# Side-chain chemistry of a nanobody interface with a DUF1843 protein

The site on this DUF1843 domain-containing protein from Hyphomicrobiales poses a mixed chemical problem. Its helices display flexible, nonpolar methionines beside glutamines and charged residues, so a binder must cover a greasy surface while satisfying the polar groups around it. All structures and binding effects here are model predictions, and experiments might show otherwise.

Target sequence: MKKSQPVHPIVGTVSHATQTELQRLAMMMMQLDMAVAMAREKGLLEAQGTLELALAEARRARDRLLQ

Starting nanobody (VHH) sequence: QVQLVESGGGLVQAGGSLRLSCAASGRTSGIEAVGWFRQAPGKEREIVGAIFLDDNSTYYADSVRGRVTISRDYAQNTVYLQMNSLKPEDTAVYYCAALADLPDYYSGRLIAYTYWGQGTQVTVSS

A model of the two together, with the target as the first chain:
Amino acid sequence: MKKSQPVHPIVGTVSHATQTELQRLAMMMMQLDMAVAMAREKGLLEAQGTLELALAEARRARDRLLQ
Amino acid sequence: QVQLVESGGGLVQAGGSLRLSCAASGRTSGIEAVGWFRQAPGKEREIVGAIFLDDNSTYYADSVRGRVTISRDYAQNTVYLQMNSLKPEDTAVYYCAALADLPDYYSGRLIAYTYWGQGTQVTVSS
């Protein structure tokens, strides 16, 4: 099982398809984080909680790709 | 633990150009992607585009495609947003964000977090 590594030649250890999926997850995670912050600012507690769960799922999906 | 500072905003006439900068400091080695976002008055914040640091590929939202370019300077840990042919509807506060893998203090595992800058105002006069 491979450990996740910070920004360095991870490209040399993953396939192109996996690299593309990681990029899509990165963009999705940034957008979900934005949505959480906006929900928090508006006091939308249920929406905030749902978005936090979605962010957690995206993080788990990313972790599985980096195994 | 990653700090981002945007700069380069200002007042510009329609049809003009601006280059925004997003300077990163702190634990920058874990940054995997940098995104540009904007929030116009009375609207929700929206993505403008992103650059992925593993291969320097870019993404652009349809509303700005063909008018913006995102690039990076490795030596300065800086990402740029070049905006051309600016329109009044491009008036917004522009934010950069970075997705970075940093060690989780309690588990020791790398966890990806998003870090945001404070924003820089761009105003395009008609």

Numbering is sequential along each chain and follows no antibody scheme. All mutations are in the binder. Each variant is made from and compared with the parent sequence, the best design up to that point.

## 1. Ser29Trp+Phe52Thr

If Ser29Trp+Phe52Thr is tested, it should come out far behind the parent sequence. In the parent, CDR1 Ser29 only grazes target Pro6 and Val7, while CDR2 Phe52 rests against target Gln23 and Met27. The variant has no reliable pose. Losing the aromatic cover on Met27 is a plausible cause, but the added bulk at 29 may contribute.

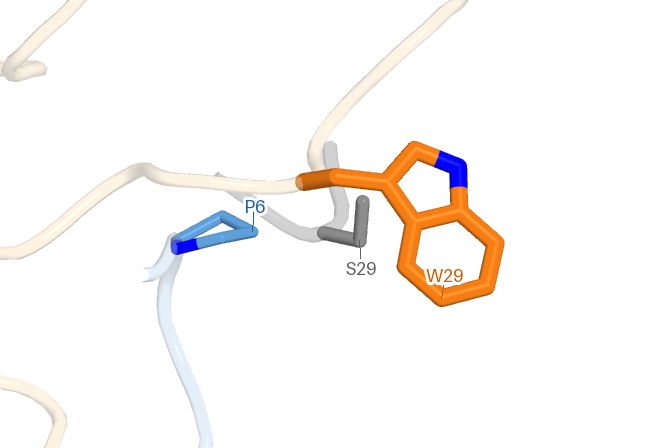
Ser29Trp, overlaid on the parent pose near target Pro6, with the old side chain gray, the new one orange and target residues blue. Each close-up shows one of several predicted models, with close polar atoms joined by dashes; a bond that most other predictions lack is treated as absent in the text.

## 2. Ala97Glu+Leu99Arg+Leu110Tyr

For Ala97Glu+Leu99Arg+Leu110Tyr, we would expect weaker binding than the parent's. Within CDR3, Ala97 skims target Met30, Leu99 lies against target Ala26, Met29 and Met30, and Leu110 has no lasting contact. The new placement is uncertain, but bringing charges to a nonpolar patch probably carries a desolvation cost.

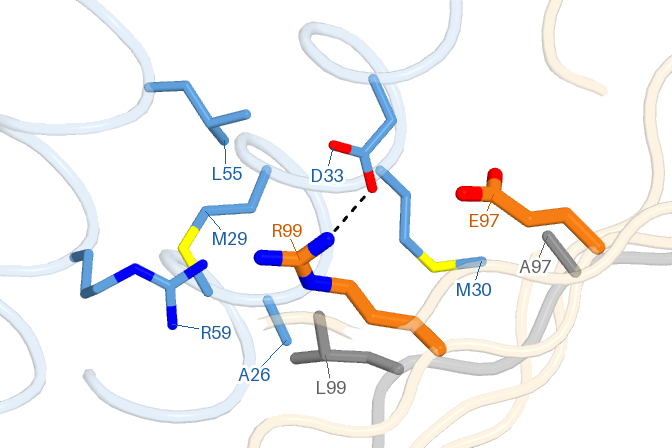
Leu99Arg and Ala97Glu near target Ala26, Met29 and Met30.

## 3. Gly30Phe+Thr114His

With Gly30Phe+Thr114His, binding is expected to fall sharply relative to the parent. CDR1 Gly30 lightly touches target Val7, and CDR3 Thr114 fits against target Met30 and Asp33. Both replacements add rings where small residues sat, so either could crowd the interface, though the modelled complex is too uncertain to confirm this.

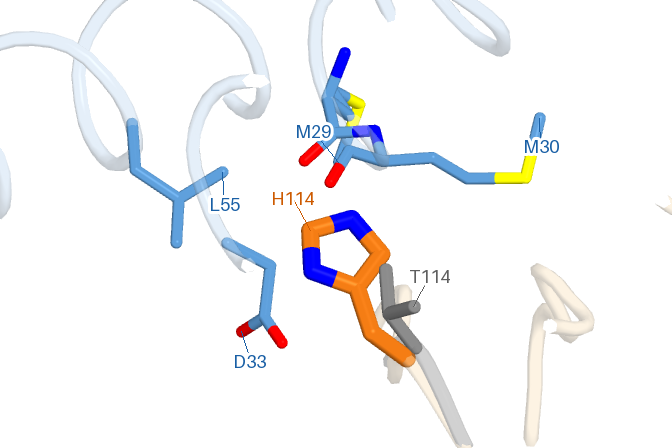
Thr114His, overlaid on the parent pose near target Met29, Met30 and Asp33.

## 4. Phe52Arg+Leu110Ser+Ala112Lys

Phe52Arg+Leu110Ser+Ala112Lys yields a binder predicted to be much looser than the parent, with no dependable pose. Arginine replaces the ring covering target Met27, while Leu110 has no steady contact to lose. CDR3 Ala112 hydrogen-bonds to target Arg59 through its backbone, and a lysine there may be repelled by that arginine. The effects cannot be separated.

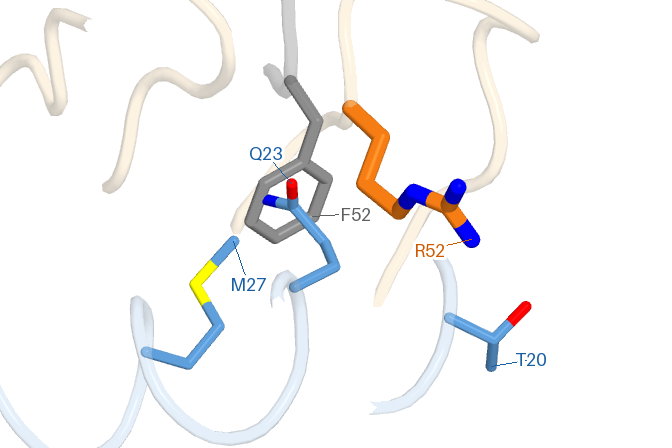
Phe52Arg near target Thr20, Gln23 and Met27.

## 5. Asp55Arg+Asp101Gln

Asp55Arg+Asp101Gln has a predicted affinity far below the parent's. CDR2 Asp55 hydrogen-bonds to target Gln19 and Gln23, and CDR3 Asp101 forms a salt bridge with target Arg62. The variant gives up both carboxylates and is not placed with confidence. Either loss could account for the result.

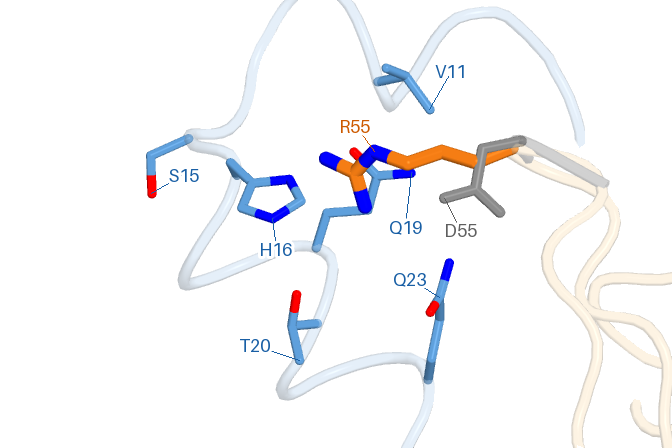
Asp55Arg, overlaid on the parent pose near target His16, Gln19 and Gln23.

## 6. Asp54Glu+Ala97Leu+Ile111Pro

Asp54Glu+Ala97Leu+Ile111Pro should finish well behind the parent. CDR2 Asp54 contacts target Val11 and hydrogen-bonds to target Gln19 and Gln23, Ala97 sits near target Met30, and CDR3 Ile111 leans on target Arg59. No trustworthy pose emerges. Longer side chains at 54 and 97 may fit poorly, or proline may distort CDR3.

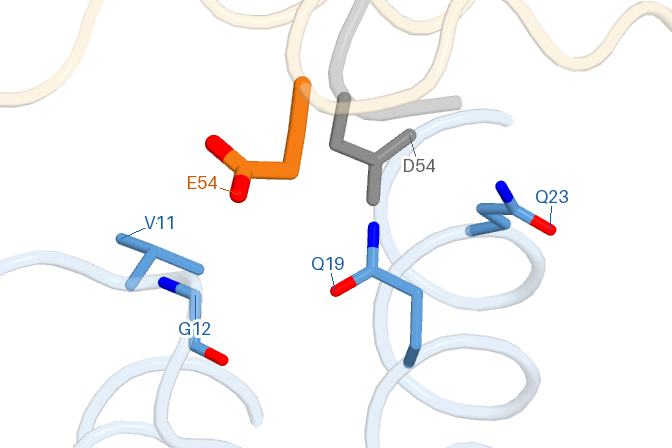
Asp54Glu near target Val11, Gln19 and Gln23.

## 7. Asp55Lys

For Asp55Lys, we would expect much weaker binding than the parent's. Aspartate accepts hydrogen bonds from the amides of target Gln19 and Gln23, which the longer, cationic lysine cannot do. The new geometry is unresolved, but this isolated mutation suggests that the glutamines suit a short acceptor at 55.

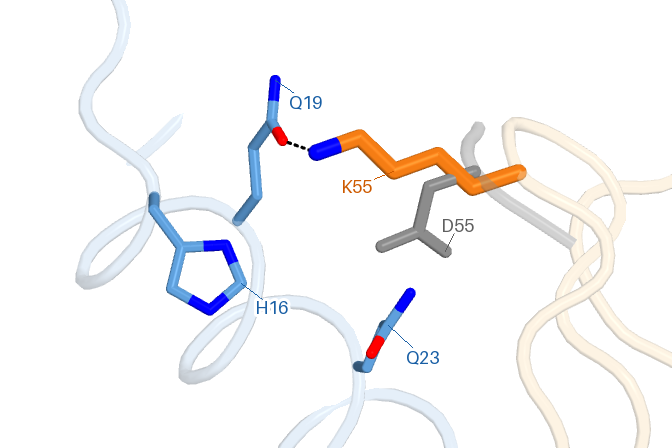
Asp55Lys near target His16, Gln19 and Gln23.

## 8. Thr114Asn

With Thr114Asn, binding is expected to decrease relative to the parent, and the pose becomes doubtful. Threonine brings a branched, partly nonpolar side chain to target Met30 and Asp33. Asparagine is similar in size but lacks the methyl group, so nonpolar contact or branching probably matters here.

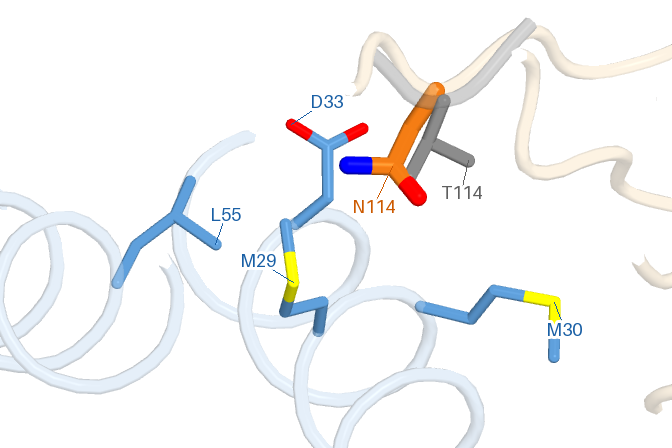
Thr114Asn near target Met29, Met30 and Asp33.

## 9. Ala33Asp+Ser57Gln+Leu110Pro

Ala33Asp+Ser57Gln+Leu110Pro is predicted to bind far more loosely than the parent. CDR1 Ala33 brushes target Ala26 and Met30, CDR2 Ser57 hydrogen-bonds to target Gln23, and Leu110 has no stable partner. Without a credible pose, a charge beside Met30, an overlong side chain at 57 and a strained CDR3 all remain possible explanations.

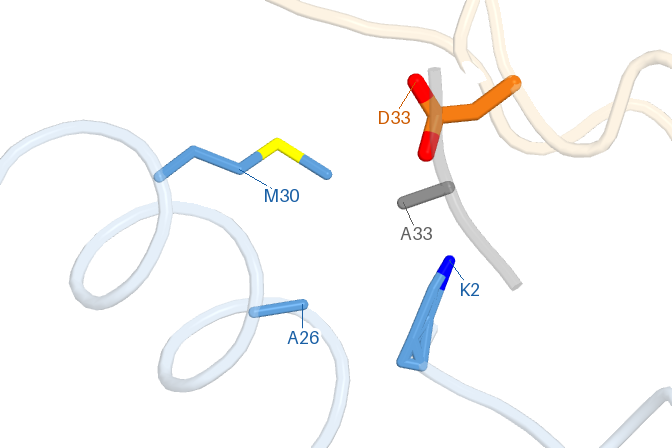
Ala33Asp near target Lys2, Ala26 and Met30.

## 10. Ile31Phe+Phe52Trp+Asp101Ala

Ile31Phe+Phe52Trp+Asp101Ala greatly lowers predicted affinity and leaves the binder's position unsettled. CDR1 Ile31 has no consistent target contact. Tryptophan keeps an aromatic ring for target Gln23 and Met27 but needs more room, and alanine cannot pair with target Arg62. The result therefore says little about tryptophan alone.

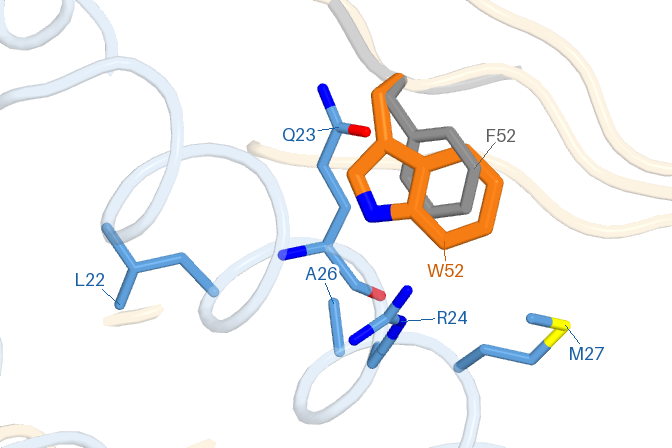
Phe52Trp, overlaid on the parent pose near target Gln23, Ala26 and Met27.

## 11. Leu99Ala

If Leu99Ala is tested, it should trail the parent. Leucine spans target Ala26, Met29 and Met30, whereas alanine, although also nonpolar, is probably too short to do so. No firm pose is obtained. Together with the arginine-bearing variant, this suggests that position 99 needs nonpolar bulk.

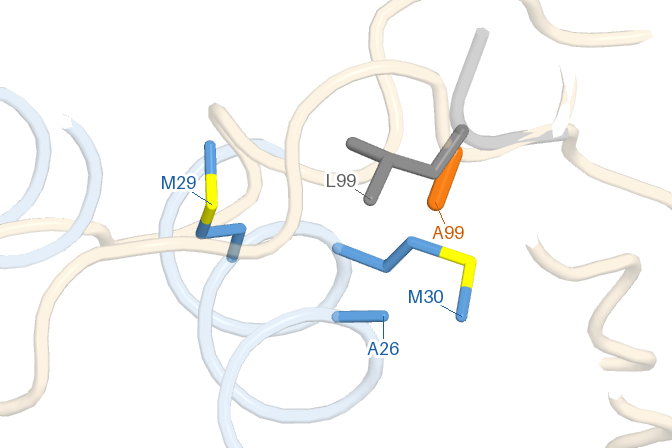
Leu99Ala, overlaid on the parent pose near target Ala26, Met29 and Met30.

## 12. Asp54Ser

For Asp54Ser, we would expect stronger binding than the parent's. Aspartate contacts target Val11 and Gln19 and hydrogen-bonds to Gln19 and Gln23, whereas serine merely brushes Val11. Elsewhere, binder Ala50 gains contact with target Met27. The lost bonds do not explain the gain, but a smaller, neutral residue beside Asp55 may ease desolvation and let CDR2 settle. This variant becomes the parent sequence.

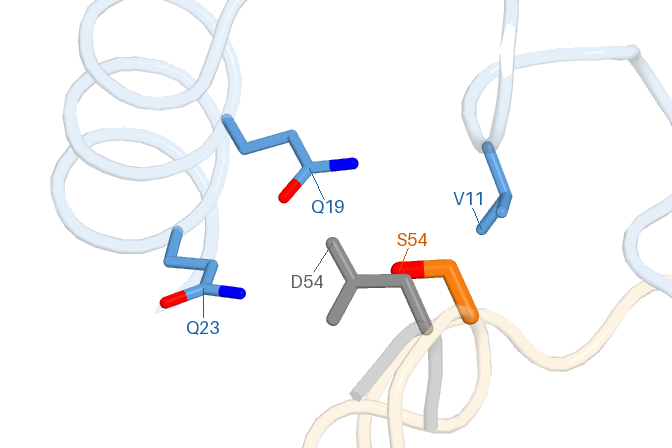
Asp54Ser near target Val11, Gln19 and Gln23.

## 13. Asp55Glu+Ser57Ala+Asp101Leu

With Asp55Glu+Ser57Ala+Asp101Leu, binding is expected to drop steeply from that of the new parent. There, Asp55 and Ser57 hydrogen-bond to target Gln23, and Asp101 pairs with target Arg62. The variant lengthens the first, strips the hydroxyl from the second and neutralizes the third. Its pose is unreliable, and no single cause can be assigned.

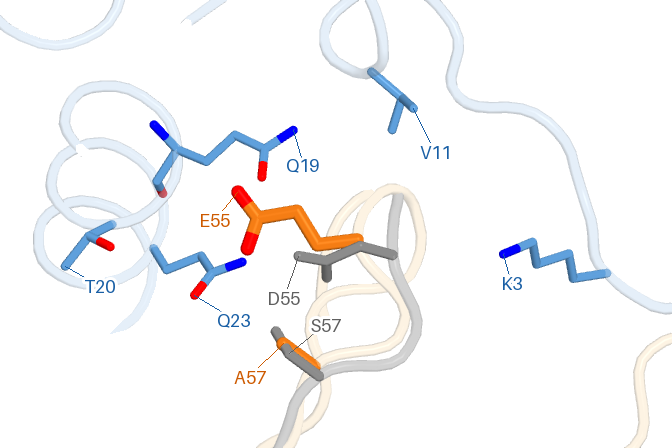
Asp55Glu and Ser57Ala, overlaid on the parent pose near target Gln19, Thr20 and Gln23.

## 14. Asp101Leu

Asp101Leu alone gives a binder predicted to be much looser than the parent, with no well-defined placement. Leucine resembles aspartate in shape but cannot form the salt bridge to target Arg62, which suggests that the charge is what counts. This loss could by itself account for the preceding result.

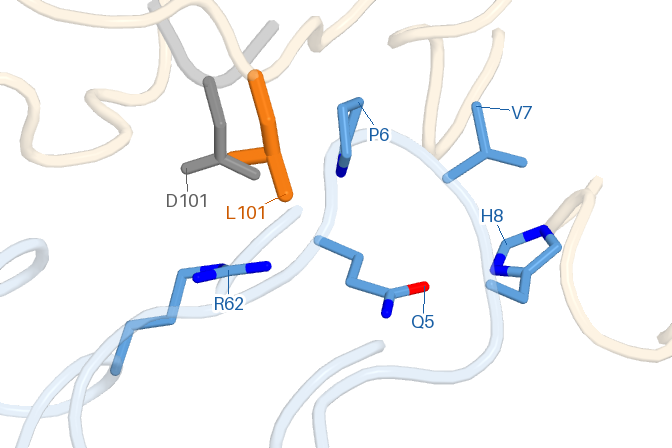
Asp101Leu near target Val7, His8 and Arg62.

## 15. Ser54Thr+Asp101Arg

Ser54Thr+Asp101Arg has a lower predicted affinity than the parent. Thr54 loses the faint contact of serine with target Val11. The pose shifts, with Arg101 forming a salt bridge to target Asp33 in place of the original one to Arg62, and binder Leu99 leaves target Met30. The new ion pair may compensate in part, which would explain a milder decline than with Asp101Leu.

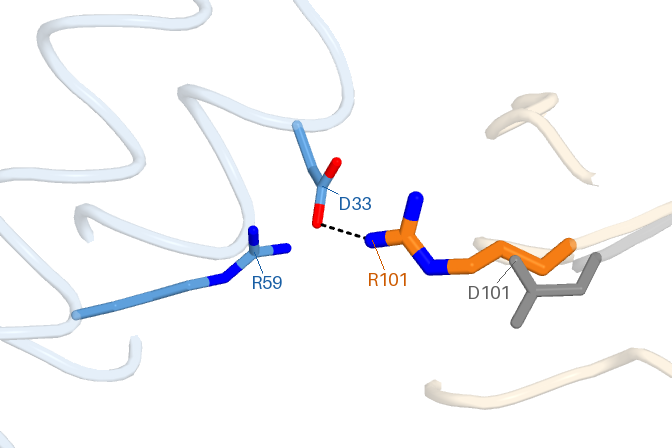
Asp101Arg near target Asp33 and Arg59, with the parent binder overlaid on the new pose.

## 16. Ser29Glu+Glu32Asp+Thr114Val

Ser29Glu+Glu32Asp+Thr114Val should come out ahead of the parent. Ser29 grazes target Val7, and Glu29 has no steady contact. CDR1 Glu32 has only marginal contact with target Val7 and Arg62 in this parent, whereas the shorter Asp32 forms a salt bridge with Arg62. Val114 keeps threonine's branched shape and its contacts with target Met30 and Asp33.

Elsewhere, binder Ala97 closes on target Met30, binder Leu99 trades Met30 for Arg62, and binder Asp55 loses its hydrogen bond to target Gln23. The salt bridge and the more nonpolar valine are both plausible contributors, but neither is isolated. All three mutations are carried forward.

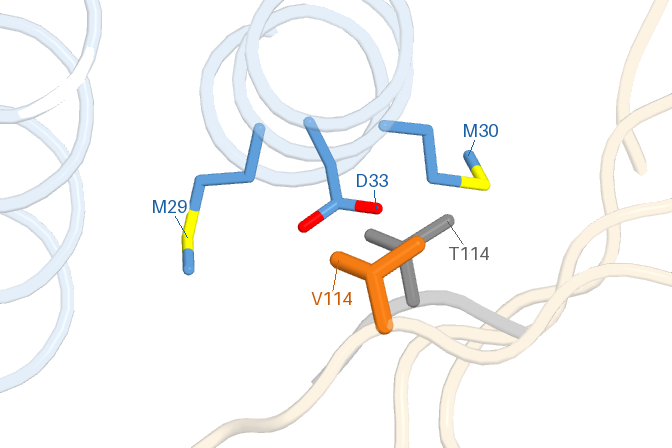
Thr114Val near target Met29, Met30 and Asp33.

## 17. Leu53Trp+Leu102Val

For Leu53Trp+Leu102Val, we would expect stronger binding than the parent's. Neither position 53 in CDR2 nor 102 in CDR3 touches the target consistently, before or after mutation. The pose shifts, however: binder Ser54 moves a hydrogen bond it has acquired with target Gln19 over to Gln23, and binder Asp55 gains packing and a hydrogen bond with Gln19. The effect is presumably indirect, through loop shape. Both mutations join the parent sequence.

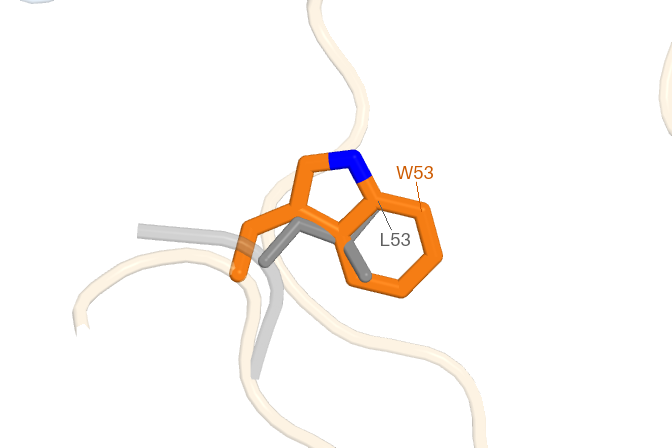
Leu53Trp, with no target residue close enough to be drawn.

## 18. Leu110Asn+Tyr113Glu

With Leu110Asn+Tyr113Glu, binding is expected to stay about level with the parent's. Position 110 still has no steady contact, and Glu113, like the CDR3 tyrosine it replaces, only skims target Arg59 and forms no salt bridge. Binder Ile111 gains contact with Arg59, without evident benefit. The parent is retained.

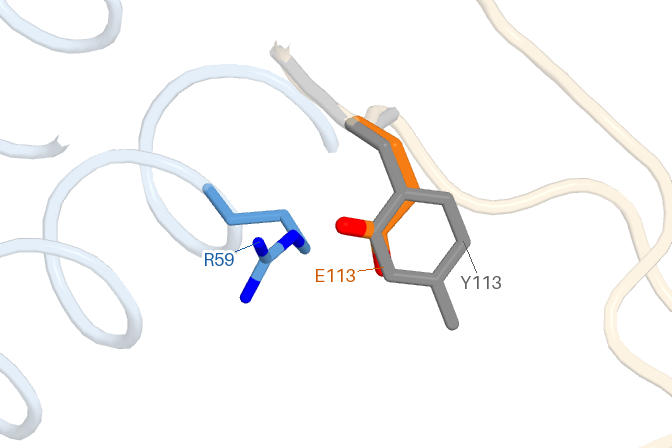
Tyr113Glu near target Arg59.

## The resulting design

The best design is variant 17, which carries Ser29Glu+Glu32Asp+Leu53Trp+Asp54Ser+Leu102Val+Thr114Val. It is predicted to bind far better than the starting nanobody, with moderate confidence in the modelled interface.

Final sequence: QVQLVESGGGLVQAGGSLRLSCAASGRTEGIDAVGWFRQAPGKEREIVGAIFWSDNSTYYADSVRGRVTISRDYAQNTVYLQMNSLKPEDTAVYYCAALADVPDYYSGRLIAYVYWGQGTQVTVSS

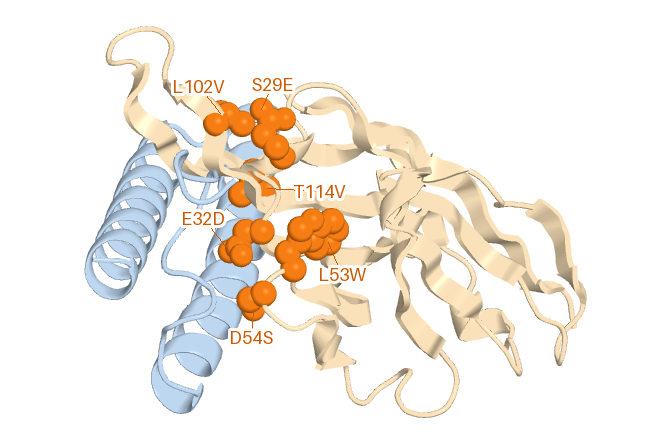
The final complex, with the target pale blue, the binder pale orange and the side chains that differ from the start as orange spheres.

## What the predictions favor

Over the target's methionines, the predictions favor nonpolar side chains of fitting size. Binder Phe52, Ala50 and Tyr59 cover target Met27, Leu99 covers Ala26 and Met29, and Ala97 and the small, branched Val114 meet Met30. Framework Phe37, Arg45, Ile47 and Trp116 extend this surface to target Met34, although they remain unvaried and Phe52 is never mutated alone.

At the edges, the predictions favor short polar residues: binder Ser54, Asp55 and Ser57 for target Gln19 and Gln23, and Asp32 and especially Asp101 for target Arg62. Binder Trp116 also hydrogen-bonds to target Asp33, as does the Ala112 backbone to target Arg59.

The clearest changes to avoid, each tested alone, are lysine at 55, alanine at 99, leucine at 101 and asparagine at 114. Combined variants also caution against charges facing the methionines and prolines in CDR3, while an acid merely placed near target Arg59 brings no evident gain.